Mutating a minibinder against a Pseudomonas DUF3077 protein

The target was a DUF3077 domain-containing protein from Pseudomonas, possibly just one domain of it. Its binding site combined a largely hydrophobic helical surface with an adjoining loop region.

Target sequence: MNLQSNTTTLGNTAFAQCGHPSQMLFRLSANVPLTDALEHASNLLSYATRMSLLATHGDGAEDCAMAAHYLSEMGKAVIDDVTTALLRVEAGHDQ

Starting binder, 65 residues in three helices: SSVLMRGIRLMVKLFQAKDNKEAREKTIKEMEEFIEKYKDSEDEDIKIIVEIVKILKELYEAANS

Folding the sequences together gives this model.
């Protein structure tokens, strides 16, 4: 079994539903090496954590809270795409 | 810093543009200008927000190109 086709993101995950009609504002890029994608997810979640702390202060607190929310959504989308790619490798492994 | 907050506001602005395509495309152009202006910053927070804005632009283009 050759795993080379599964070392990158799929590009199948979309997120941030916008208005009506139900459409997604963003989509994961395909063909990103999984290690690079996971590093991006880690950075997004790290900054989301930082924004959550800043949101407990005065000026810009609302924007920081919204940023934490959106950064978490972005991080989750990356992890979901990576997870789906890995599950496809497992499904193809016995073939 | 005001650069950090500008980057944060660009991100929020893109998410909140929703189905207003003109607003989304204008924000993408502002994000491109932000990236170019601050790409060589030595400030760690600015480096991080520039990376985030780059990632967000890539995700948007993947959905809309």
């Amino acid at each position: 079994m050759n795993l080379q086709s599964n070392t990158t993101t799929l590009g199948n995950t979309a997120f941030a539903q916008c208005g009506h009609p139900s459409q997604m504002l963003f989509r994961l890029s395909a063909n990103v090496p999984l290690t690079d994608a996971l590093e991006h997810a880690s950075n997004l979640l790290s900054y989301a954590t930082r924004m959550s702390l800043l949101a407990t202060h005065g000026d810009g607190a609302e924007d920081c809270a919204m940023a934490a929310h959106y950064l978490s959504e972005m991080g989750k989308a990356v992890i979901d795409d990576v997870t789906t790619a890995l599950l496809r490798v497992e499904a193809g492994h016995d073939q | 810093s005001s650069v950090l907050m500008r980057g944060i506001r660009l991100m929020v602005k893109l998410f909140q543009a929703k189905d207003n395509k003109e607003a989304r495309e204008k924000t993408i152009k502002e994000m491109e200008e932000f990236i170019e202006k601050y790409k060589d910053s030595e400030d760690e927070d600015i480096k991080i927000i520039v990376e985030i804005v780059k990632i967000l632009k890539e995700l948007y283009e993947a959905a809309n190109s």

The binder's first and third helices made most of the starting contacts, meeting target helix residues such as Y47, Y70 and M74 and target loop residues such as F15, L25 and F26. All structures and outcomes here were computed predictions, and none was checked by experiment.

Trial 1, L4->K/I55->Q, was predicted to be tolerated, with binding about the same as the start. In helix 1, binder L4 had rested on target Y47, whereas lysine found no steady partner. In helix 3, binder position 55 traded target H40 and L44 for packing and a hydrogen bond with Y47. Losses and gains may have cancelled, and the starting design remained the current lead.

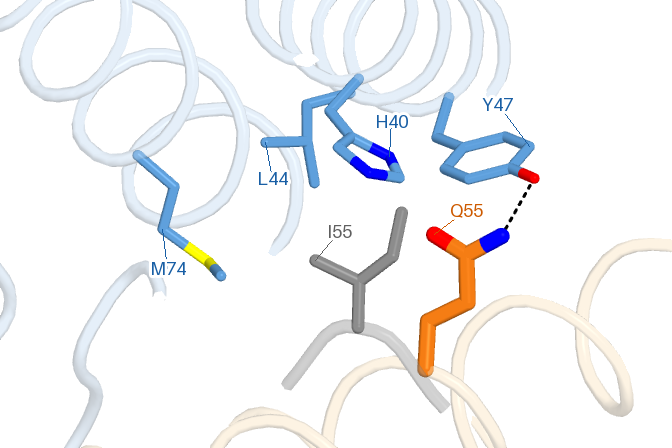
Binder I55->Q is shown near target H40, L44, Y47 and M74, with the old side chain gray, the new one orange and the target residues blue. The close-ups each come from a single predicted structure, whose polar contacts are dashed; the text follows the consensus of the predictions, so the two can differ.

Trial 2, L56->M/L59->W, was predicted to bind far more tightly. Both positions lay in helix 3, and methionine kept the leucine's contacts with target F26 and M74. Binder W59 retained target F15, F26, L28 and M74 and the backbone hydrogen bond to R27, while adding packing against R27 and V78. The broad indole ring probably covered this hydrophobic patch better, although this trial alone could not separate the mutations. Both entered the current lead.

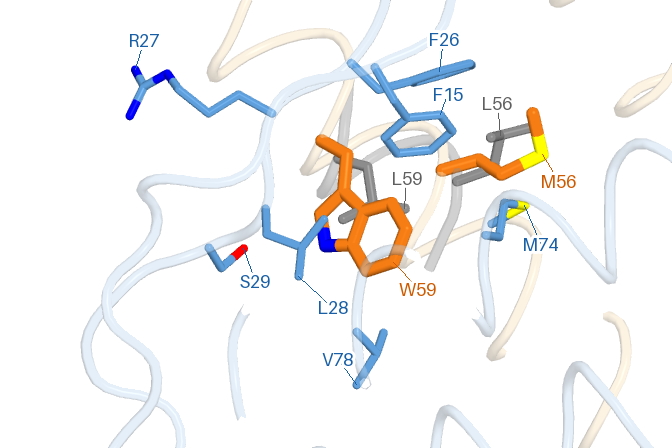
Binder L56->M/L59->W is shown with target F15, F26, R27, L28, M74 and V78.

Trial 3, V12->M/Q16->M, left predicted binding essentially unchanged. In helix 1, binder position 12 added target D63 to its contacts with M66, A67 and Y70, while binder position 16 moved from target Y70 to M66. The flexible methionines seemed only to redistribute the packing, and neither was kept.

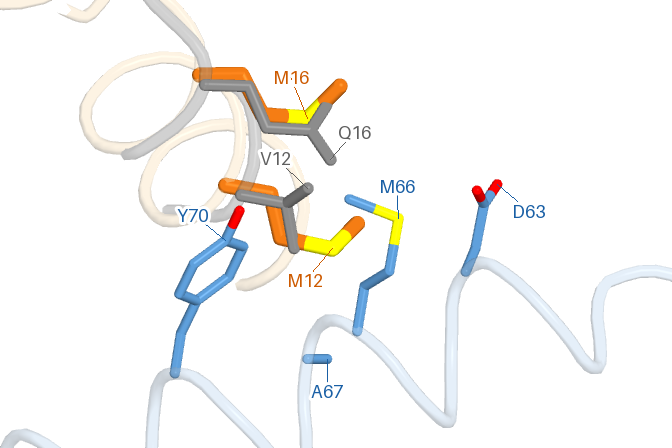
Binder V12->M/Q16->M is shown with target D63, M66, A67 and Y70.

Trial 4, L14->A/M56->L, was strongly disfavored by the calculation. Binder L14 in helix 1 had leaned against target F26, but alanine only grazed L25 and F26. Binder L56 reached the same target residues as methionine had. Stripping hydrophobic cover from the target F26 ring was therefore the likelier cause, and the pair was dropped.

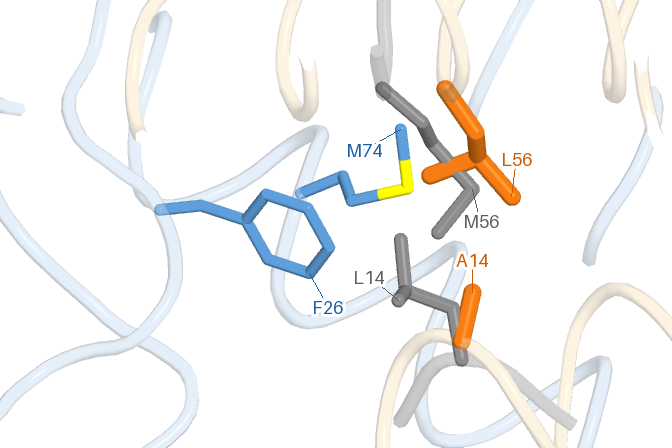
Binder L14->A/M56->L is shown with target F26 and M74.

Trial 5, K18->I, made predicted binding much weaker and was discarded. Binder K18, in the loop after helix 1, had lightly brushed target C18 and L25. Isoleucine settled against target C18, while binder Q16 lost target Y70. These small changes did not readily explain so large an effect, though a branched, nonpolar residue may have suited the loop poorly.

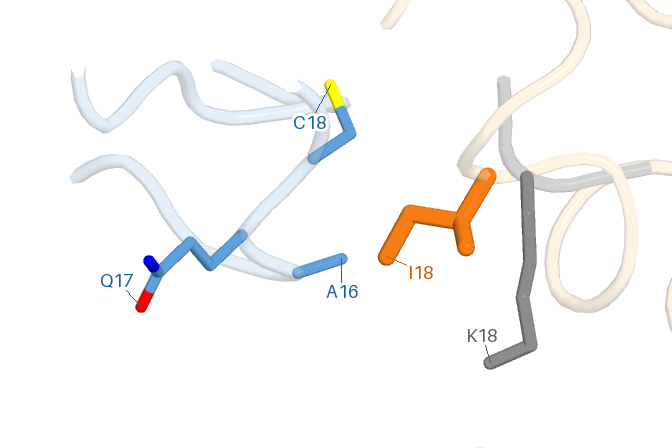
Binder K18->I is shown with target A16, Q17 and C18.

Trial 6, V12->F, was predicted to bind more weakly. Phenylalanine kept valine's contacts with target M66, A67 and Y70 and added D63, but binder Q16 again lost target Y70. Methionine had reached the same residues without a net penalty in trial 3, so the rigid ring may have been harder to accommodate than a flexible chain. Valine stayed.

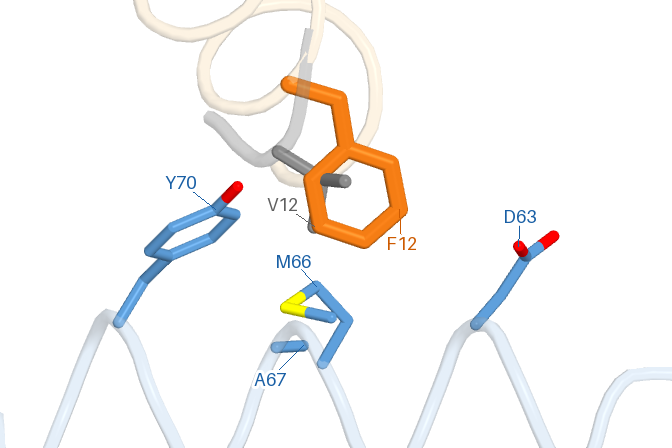
Binder V12->F is shown with target D63, M66, A67 and Y70.

Trial 7, D45->T/N64->E, was neutral in the calculation. Binder D45 in helix 3 had hydrogen bonded to target Y47 and formed a salt bridge with R50, whereas threonine scarcely reached Y47. At the helix's other end, binder position 64 lost its hydrogen bond to the target L25 backbone. These polar links apparently contributed little, perhaps because water competed for them. The current lead was unchanged.

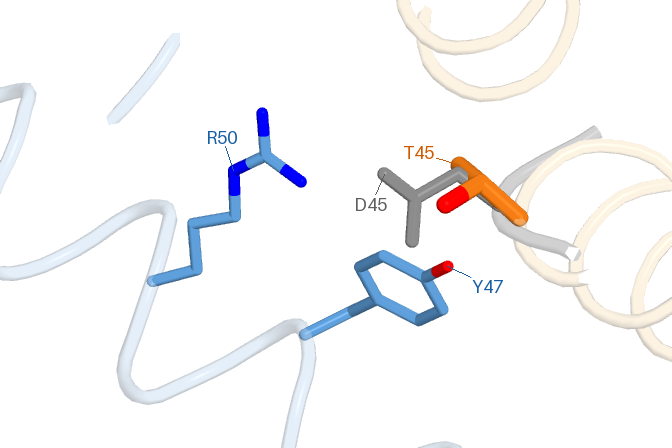
Binder D45->T is shown with target Y47 and R50.

Trial 8, F15->I, was predicted to be severely damaging. Binder F15 in helix 1 had nestled among target F15, A16, F26, Y70 and M74, bridging loop and helix. Isoleucine kept target F26 and Y70 and picked up L25 but lost the rest, and binder V12 and Q16 also parted from target Y70. The smaller side chain probably could not fill the ring's space, and it was not kept.

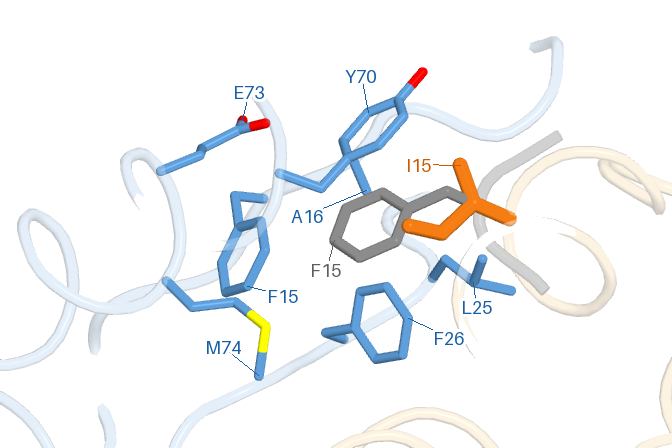
Binder F15->I is shown with target F15, A16, L25, F26, Y70 and M74.

Trial 9, K18->R, was favored by the calculation and became the current lead. Where lysine had made only glancing contact, arginine lay against target C18 and L25, and neighboring binder D19 gained a hydrogen bond to the target G19 backbone. Arginine's flat guanidinium group may have offered more contact surface while preserving the charge that isoleucine had removed.

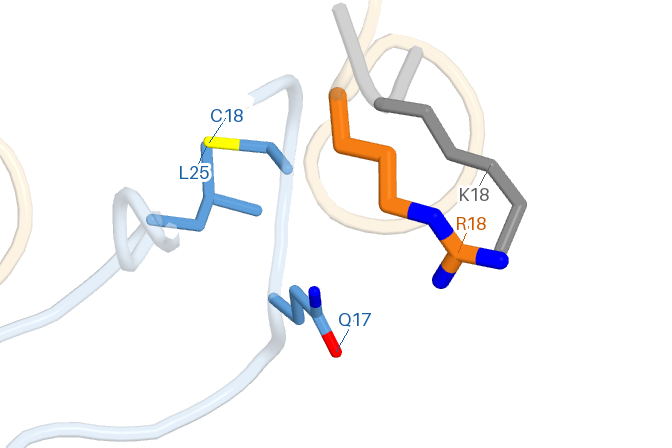
Binder K18->R is shown with target Q17, C18 and L25.

Trial 10, R9->Y/M56->L, gave stronger predicted binding. Binder R9 in helix 1 had formed a salt bridge with target D63, yet tyrosine had no lasting target contact. Binder position 56 still met target F26 and M74, and binder R18 gained a hydrogen bond to the target Q17 backbone. Contacts at the mutated positions did not explain the gain. Both mutations were carried forward, and the return to leucine suggested that methionine had not been essential in trial 2.

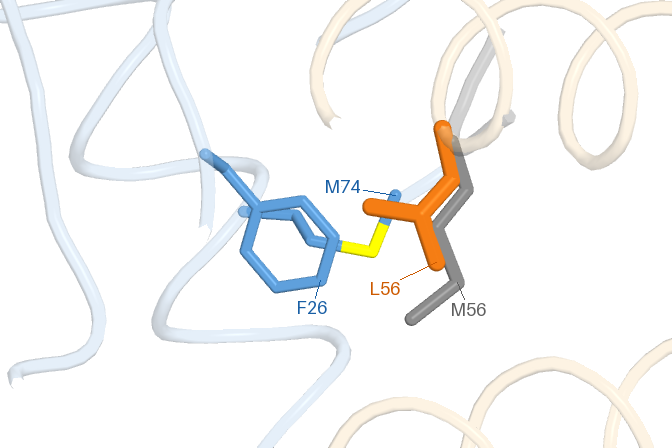
Binder M56->L is shown with target F26 and M74.

Trial 11, M5->Q/F15->W, was much less likely to bind, by the model. Binder M5 in helix 1 had touched target M51, and glutamine gave that up. Tryptophan at binder position 15 met the same target residues as phenylalanine, but binder R18 lost its bond to target Q17. Crowding by the larger ring, lost methionine packing or both could have been responsible. Neither mutation was retained.

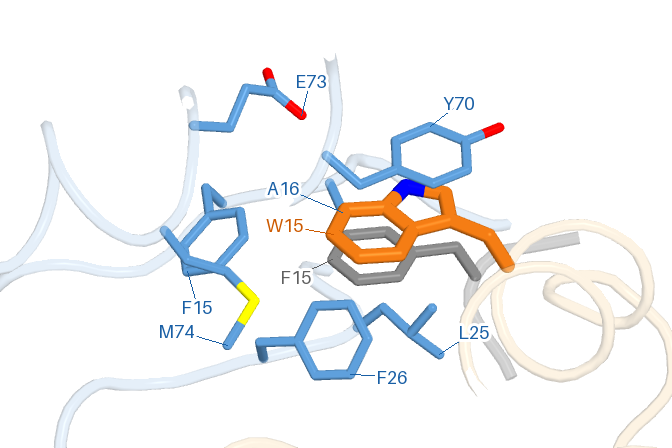
Binder F15->W is shown with target F15, A16, F26, Y70 and M74.

Trial 12, R24->M/W59->L, was predicted to bind far more weakly and was rejected. Binder position 24 in helix 2 contacted target L25 either way. Leucine at binder position 59 held only target F26, losing F15, R27, L28, M74 and V78 along with the backbone hydrogen bond. Together with trial 2, this pointed to tryptophan as an anchor, though it was never changed alone.

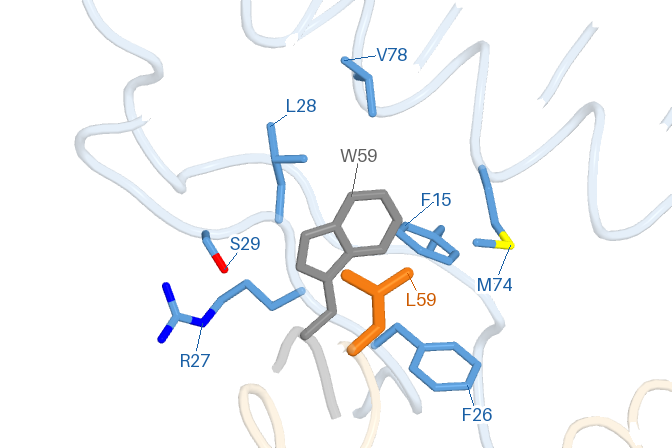
Binder W59->L is shown with target F15, F26, R27, L28, M74 and V78.

Trial 13, F15->Y, was disfavored by the calculation. Tyrosine kept target A16, F26, Y70 and M74 and made hydrogen bonds to E73 and the Y70 backbone, but lost contact with target F15. The new bonds may not have repaid the cost of taking a hydroxyl out of water and fitting it into the pocket. The current lead kept phenylalanine.

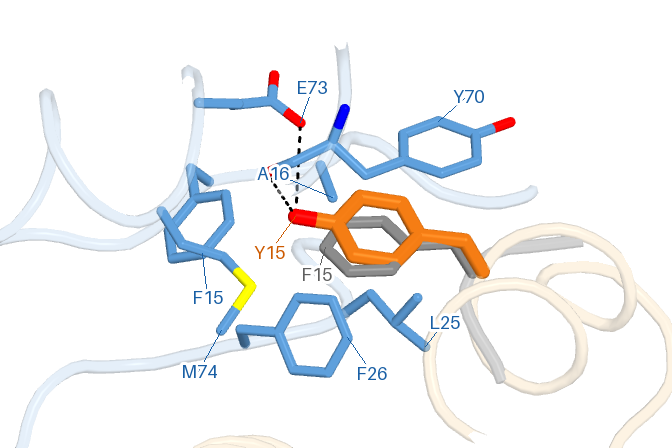
Binder F15->Y is shown with target F15, A16, F26, Y70, E73 and M74.

Trial 14, L14->Y/L56->I, sharply weakened predicted binding. Binder Y14 added target L25 to the existing F26 contact, and binder I56 kept target F26 and M74. Along helix 1, however, binder M5, V12 and F15 lost target M51, Y70 and A16, respectively. The bulkier tyrosine or the differently branched isoleucine may have shifted that helix, and both were set aside.

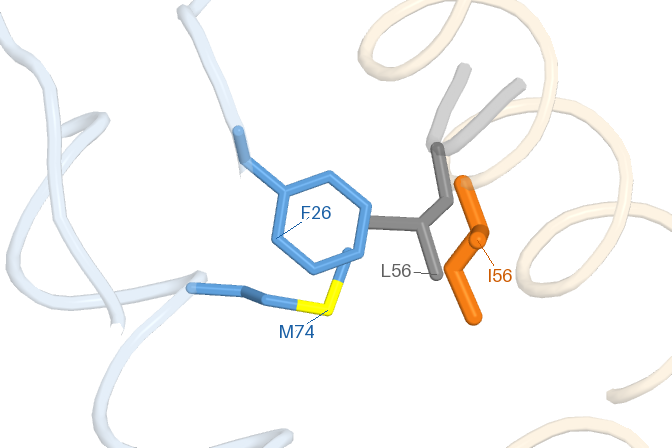
Binder L56->I is shown with target F26 and M74.

Trial 15, A62->N, was predicted to be advantageous. Near the end of helix 3, binder A62 had only skimmed target R27. Asparagine rested against that residue and hydrogen bonded to it, including to its backbone, and also bonded to target S29. Binder E58 gained a bond to target S29 as well. A short amide, able to donate and accept hydrogen bonds, seemed well matched to this polar loop edge, and it joined the current lead.

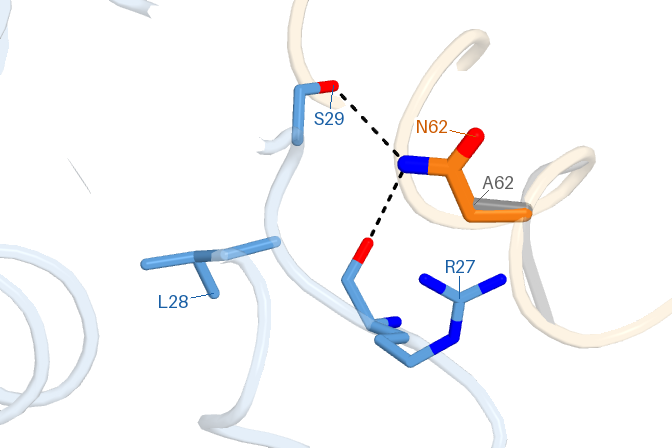
Binder A62->N is shown with target R27, L28 and S29.

Trial 16, I8->K/N62->D, was predicted to be highly damaging. Binder I8 in helix 1 had sat among target Y47, M51 and L71, whereas lysine met M51, C64 and A67. Binder D62 kept most of asparagine's contacts but lost the hydrogen bond to the target R27 backbone. A charge in a hydrophobic patch and the loss of the amide donor were both plausible costs. The pair was dropped.

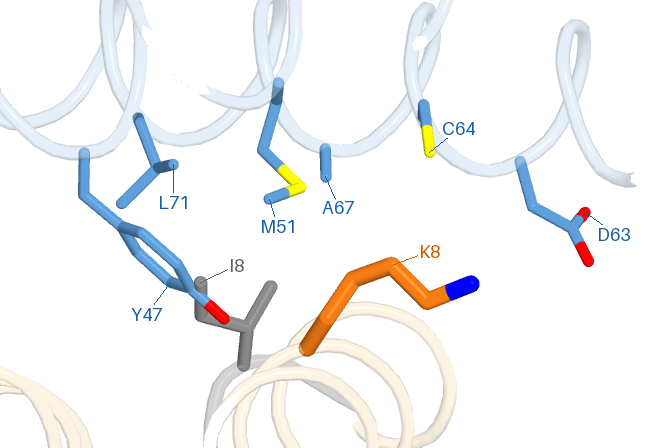
Binder I8->K is shown with target Y47, M51, C64, A67 and L71.

Trial 17, R18->K, made no appreciable difference to predicted binding. Lysine lost the hydrogen bond to target Q17 and only brushed C18 and L25, while binder D19 lost its bond to target G19. Arginine's advantage in trial 9 thus appeared to depend on the surrounding design, in a way the contacts did not explain. Arginine stayed.

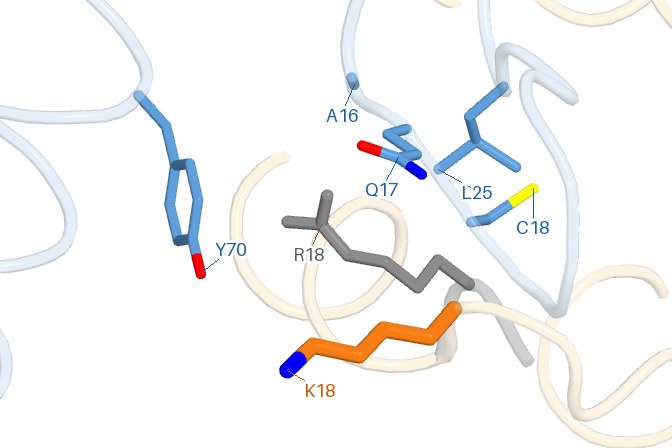
Binder R18->K is shown with target A16, Q17, C18, L25 and Y70.

The best design overall came from trial 15 and carried R9->Y/K18->R/L59->W/A62->N. It was predicted to bind far more tightly than the start, with a confidently modelled interface.

Final sequence: SSVLMRGIYLMVKLFQARDNKEAREKTIKEMEEFIEKYKDSEDEDIKIIVEIVKILKEWYENANS

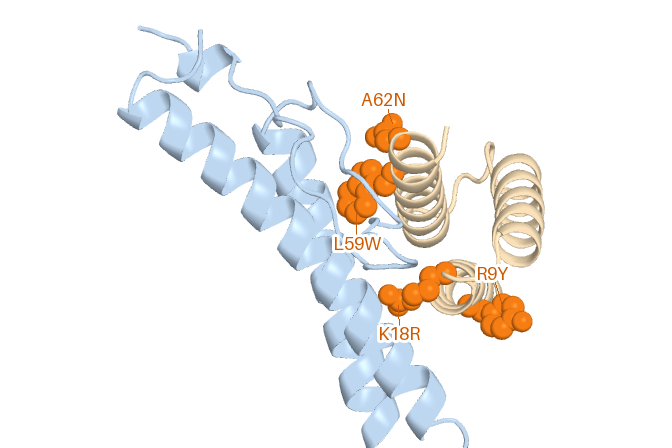
The final complex is shown with the target pale blue, the binder pale orange and the side chains that differ from the start as orange spheres.

For this target, the predictions favored close hydrophobic packing around target F15, F26 and M74, carried by phenylalanine at binder position 15 and tryptophan at 59. In support, they favored binder leucine at 14, leucine or methionine at 56, isoleucine at 8 and valine at 12, though several of these were tested only in pairs. Along the target loop they favored asparagine at binder position 62 and a long, positively charged residue at 18. Salt bridges to target R50 and D63 appeared dispensable.

The predictions disfavored isoleucine or tyrosine at binder position 15, phenylalanine at 12 and isoleucine at 18. They also went against paired mutations that shrank binder W59, enlarged binder F15, resized binder L14 or put a charge at binder position 8.